# A nanobody against the MTTase N-terminal domain

The nanobody covered a short strand, its adjoining loops and the flanking helices, one rich in glutamate, on the MTTase N-terminal domain of Staphylococcus aureus tRNA-2-methylthio-N(6)-dimethylallyladenosine synthase. All structures and binding changes here were computed, and none was checked by experiment.

Target sequence: RTFLIKTYGCQMNAHDTEVIAGILEALGYQATTDINTADVILINTCAIRENAENKVFSEIGNLKHLKKERPDILIGVCGCMSQEESVVNKILKSYQNVDMIFGTHNIHHLPEILEEAYL

Starting nanobody: DVQLVESGGGLVQPGGSLRLSCAASGFTRRPAVMSWFRQAPGKEREFIGAIYRSGRPLYYAVSEKGRFTISRDNSKNTLYLQMNSLRPEDTAVYYCAANTKVLYTELLEIWEYWGQGTLVTVSS

This is the structural model for those sequences.
């Protein structure tokens, strides 16, 4: 199984990407640069400005076609944006292609999050 | 077509017990997480606790620890709340809620679907 992490934001967020990748590799996943073959796609967000949020939502929307073609992929949103009530509500209402939402404090729970998403 | 229907509410004496049920229907998959809330007259809605599809529980309110137990029967797609040692301050409308996505955040008030509620009255 493969994963791709798309990172949006600052230097703090790049560190979280490295931690997430390390957890996925310990679970037996391999990193890929090809979004069309990835089994797990994570959108790692740090932006709190509205312009940066719109870019993230556009990216999540662009993944809707990929999930239609490959329904078994898992799409997750994490990082700072996932800690905001308005962002989470918008994802739940408008972005049905997202399977997992988790905050920066919960990165180490990613094995359990993946288990719940697959069940 | 998604529905959450609570049942089991009613009048009970202080010190008594009730088991509430929430039947979930119309979901393509069993909800990833289900929860109980309550709202007493004149008060804000209060989170009681949640349980994941795996059976992993999440409890929030310390005062409910030991008196209330949340469980889930995946074969019946039904959520339960067992309430023991009931007190008059437990009088409230009890609501079931569900999310289809795995939500692992500190935001306990965000839920896609809600039931209509079942009234529990604890009175001598």

Numbering ran sequentially along each chain, without an antibody scheme. In CDR3, binder V102 and Y104 paired backbone to backbone with target D99, I101 and G103. CDR2 faced target E112, E115 and E116, while CDR1 reached the domain's end at L119.

## Round 1: T to N at position 105, L to I at position 107

These CDR3 mutations left predicted stability about level and were dropped. Binder N105 traded packing against target I101 for a hydrogen bond to the S82 backbone, while binder I107 kept target Q83 but lost E84 and V88.

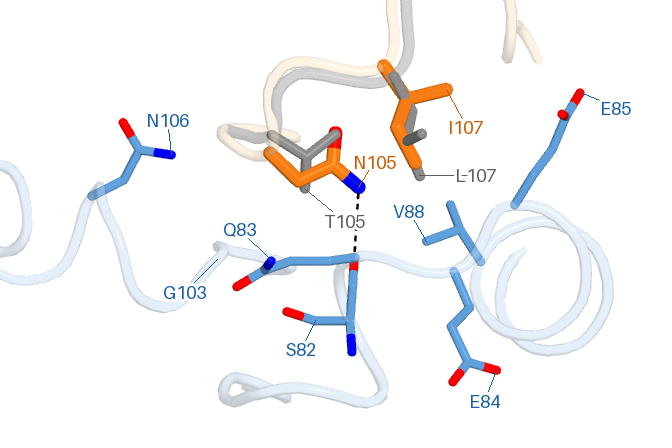
T105N and L107I near target S82, Q83 and V88, with old side chains gray, new ones orange and target residues blue. Each close-up shows one of several predicted models, with close polar atoms joined by dashes; some don't hold up in repeat predictions, and the text doesn't count them.

## Round 2: N to L at position 99, E to D at position 106

This pair was predicted to stabilize the complex and was carried forward. Binder residue 99 only grazed target L92 in either form, and the shorter acid at 106 brushed target N106 as well as H105. Such faint contacts did not explain the gain.

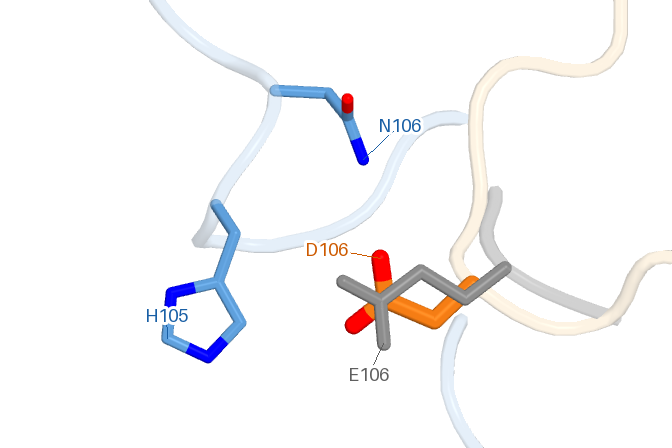
E106D beside target H105 and N106.

## Round 3: Y to R at position 52, R to K at position 56

A predicted loss followed these CDR2 mutations. Binder R52 gained a salt bridge to target E116, but K56 lost the arginine's bridges to target E115 and E116, and binder S54 stopped hydrogen bonding to E116. The new bridge apparently could not replace that network.

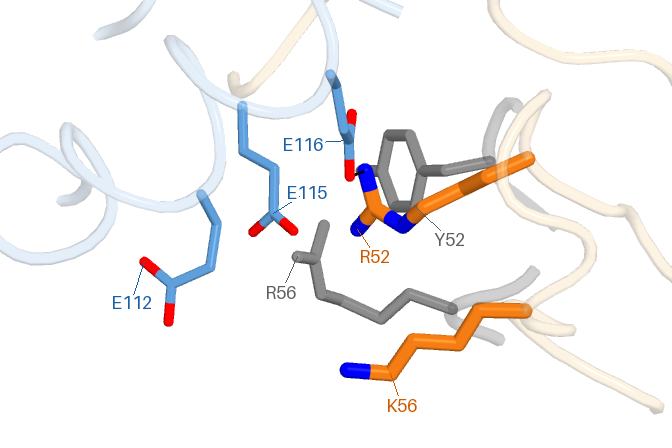
Y52R and R56K with target E112, E115 and E116.

## Round 4: S to R at position 54

This mutation was predicted to destabilize the complex. Arginine gave up the serine's side-chain hydrogen bond to target E116 and bridged to E115, while binder R56 lost its bridges to both. The neighbouring arginines probably competed for one acidic patch.

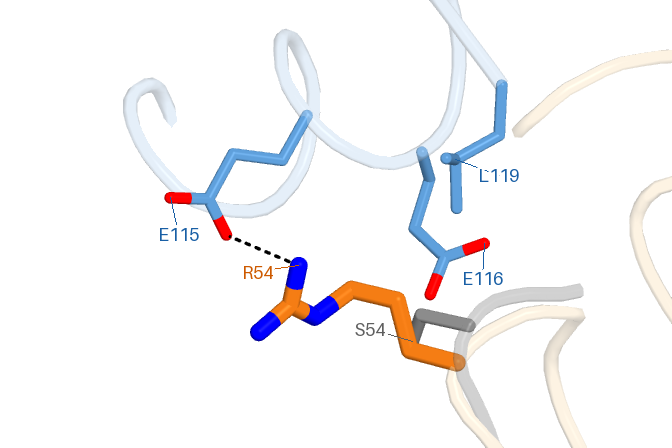
S54R with target E115, E116 and L119.

## Round 5: E to F at position 112

The result was a large predicted loss. Binder E112 had rested against target L92, whereas phenylalanine lay against K93. Binder K101 rearranged its contacts and R56 lost target E115, suggesting that the ring disturbed the wider fit.

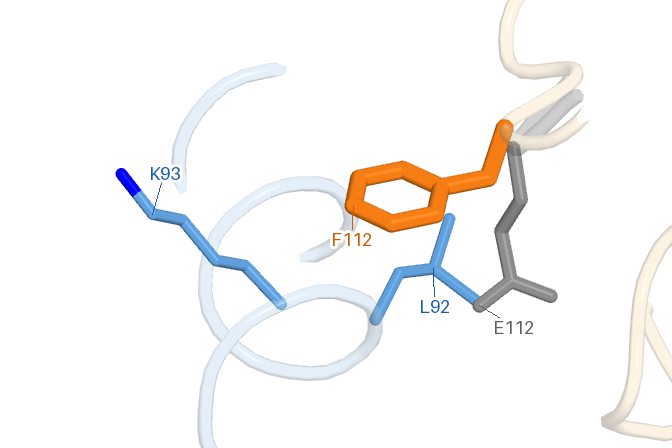
Binder E112F beside target L92 and K93.

## Round 6: R to H at position 53

Histidine brought a predicted gain and was kept. Binder R53 had hydrogen bonded to the backbone of target E116 and L119, which H53 merely skimmed. Binder R30 took over those bonds, so the smaller residue may have made room for a better-placed arginine.

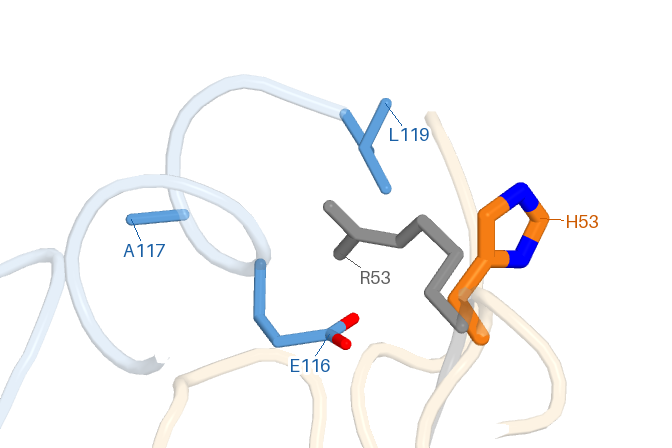
R53H near target E116, A117 and L119.

## Round 7: L to S at position 107

Predicted stability hardly moved, and leucine stayed. Serine exchanged packing against target Q83, E84 and V88 for a hydrogen bond to E85. This largely polar edge seemed to tolerate either chemistry.

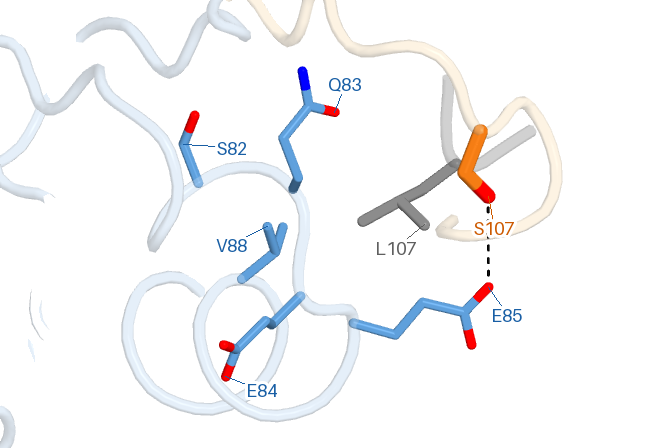
L107S with target Q83, E84, E85 and V88.

## Round 8: Y to F at position 52, L to F at position 108, E to N at position 109

Together these were predicted to stabilize the complex, and all entered the best design so far. Binder F52 leaned on target E116 as tyrosine had, while binder positions 108 and 109 made no lasting target contact before or after. Removing a negative charge near an acidic target may have helped, but this round isolated no single mutation.

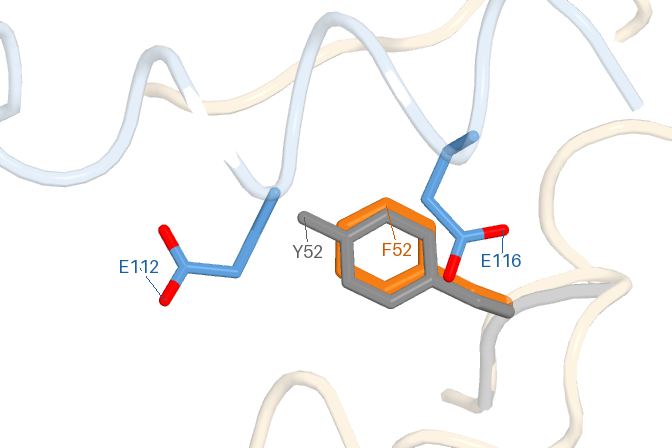
Y52F beside target E112 and E116.

## Round 9: R to S at position 30

This CDR1 mutation gave a predicted loss. Binder R30 had hydrogen bonded to the backbone of target E116, A117 and L119. Serine made no stable contact, and binder R29 lost its bonds too. Arginine likely suited the exposed carbonyls at this helix end.

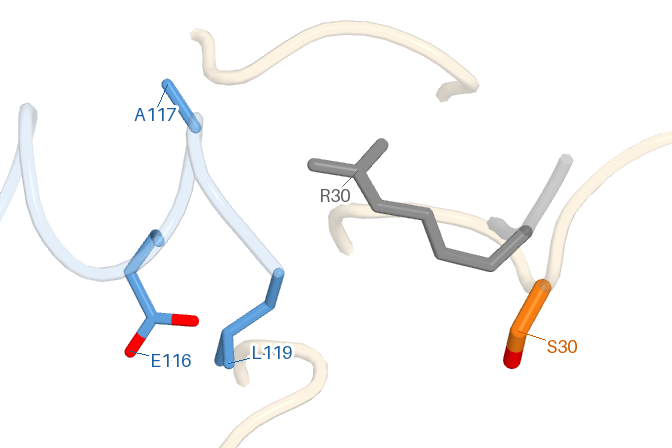
R30S with target E116, A117 and L119.

## Round 10: H to K at position 53, R to K at position 56, I to V at position 110

The combination was predicted to destabilize the complex. Binder K53 reached the backbone of target L119, while binder R29 and R30 lost some bonds nearby. Binder K56 bridged to target E112 instead of E115 and E116. Binder V110 retained target E85 and V88, so the lysines seemed the likelier cause.

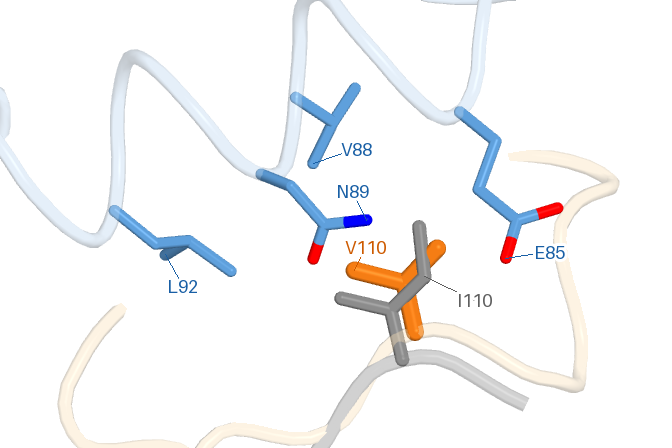
I110V near target E85, V88, N89 and L92.

## Round 11: V to W at position 102

Tryptophan was predicted to destabilize the complex severely. It kept valine's backbone pairing and its neighbours, target M100, I113, E116 and A117, but binder R29 left the helix end for target D99. The bulky ring plausibly fitted only by shifting the binder.

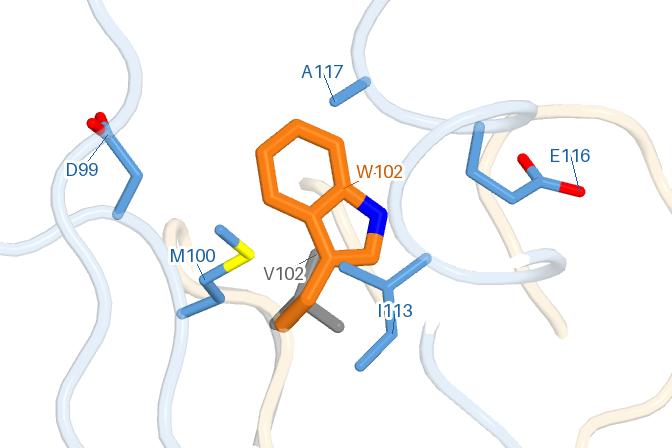
V102W among target D99, M100, I113, E116 and A117.

## Round 12: R to S at position 30, F to Y at position 52

The predicted loss was large. Binder positions 29 and 30 again released the target's helix end, while Y52 kept the ring's contact with target E116. The drop exceeded that in round 9, hinting that phenylalanine was preferable here, though the contacts did not show why.

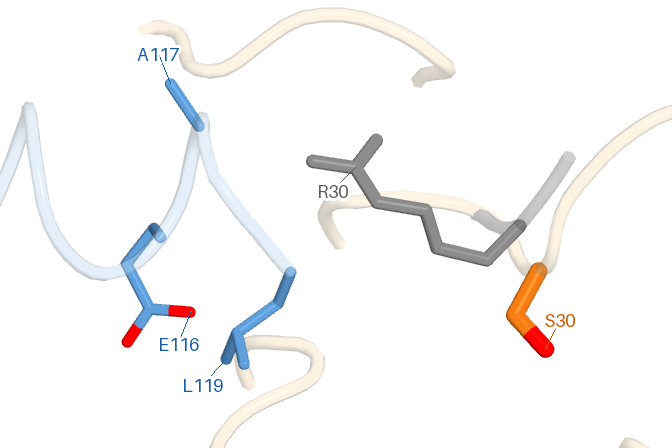
R30S near target E116, A117 and L119.

## Round 13: R to S at position 30, H to R at position 53, R to K at position 56

These mutations made little predicted difference and were not adopted. Binder S30 lost the helix end, but R53 bonded to the backbone of target L119, and binder K56 kept a bridge to target E115. Arginine at 53 may have covered for the one missing at 30.

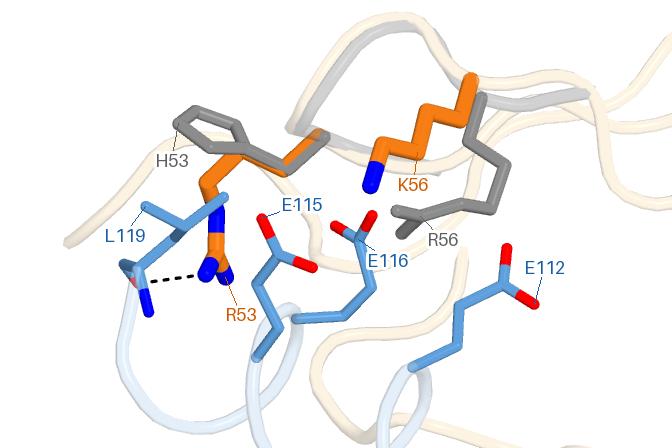
H53R and R56K with target E112, E115, E116 and L119.

## Round 14: T to S at position 105

The prediction was essentially unchanged, so threonine remained. Lacking the methyl group, serine lost target I101 and F102 and only brushed N106. Added packing by binder D106 and L107 may have compensated.

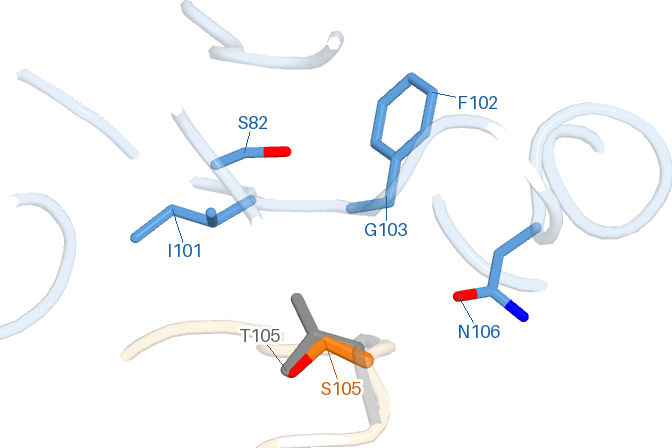
T105S near target I101, F102 and N106.

## Round 15: L to R at position 103

Arginine produced a large predicted loss. Binder L103 had nestled against target V88 and I101, and arginine retained only I101. Placing a charge on this nonpolar patch was probably costly.

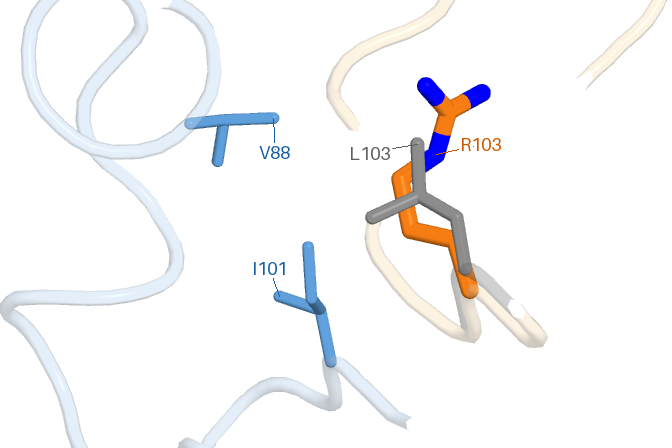
L103R beside target V88 and I101.

## Round 16: R to S at position 30, T to N at position 105

This pair was predicted to destabilize the complex slightly. Binder S30 again lost the helix end, while N105 exchanged target I101 and F102 for a hydrogen bond to the S82 backbone. That bond perhaps softened the loss, although it had accompanied no gain in round 1.

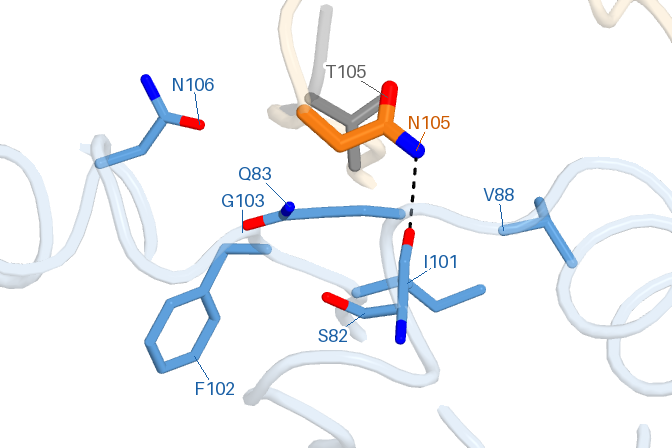
T105N with target S82, I101 and F102.

## The final design

The best design overall came from round 8 and was a large predicted gain over the start. It carried F52, H53, L99, D106, F108 and N109.

Final nanobody: DVQLVESGGGLVQPGGSLRLSCAASGFTRRPAVMSWFRQAPGKEREFIGAIFHSGRPLYYAVSEKGRFTISRDNSKNTLYLQMNSLRPEDTAVYYCAALTKVLYTDLFNIWEYWGQGTLVTVSS

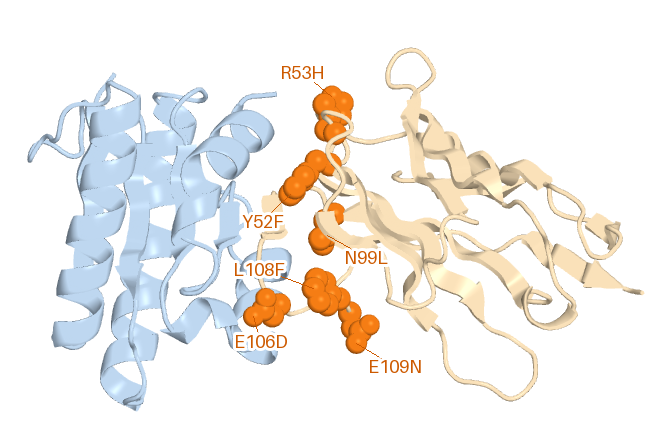
The whole final complex, with the target pale blue, the binder pale orange and side chains that differ from the start as orange spheres.

## What this target wants from a binder

The predictions favored a CDR3 paired with the target strand through V102 and Y104, the latter never varied. They preferred compact valine to tryptophan at binder position 102, nonpolar leucine to arginine at 103, and glutamate to phenylalanine at 112. Binder positions 105 and 107 were more forgiving.

At the acidic helix, they favored small, polar S54 beside positively charged R56 on the binder, with F52 against target E116. Additional arginines at binder positions 52 or 54 came with losses, and no design with lysine at 56 improved. The target's helix end was best served by hydrogen bonds from binder R29 and R30, with histidine at 53. Removing R30 was a change to avoid, tolerated only in the combination that restored arginine at 53.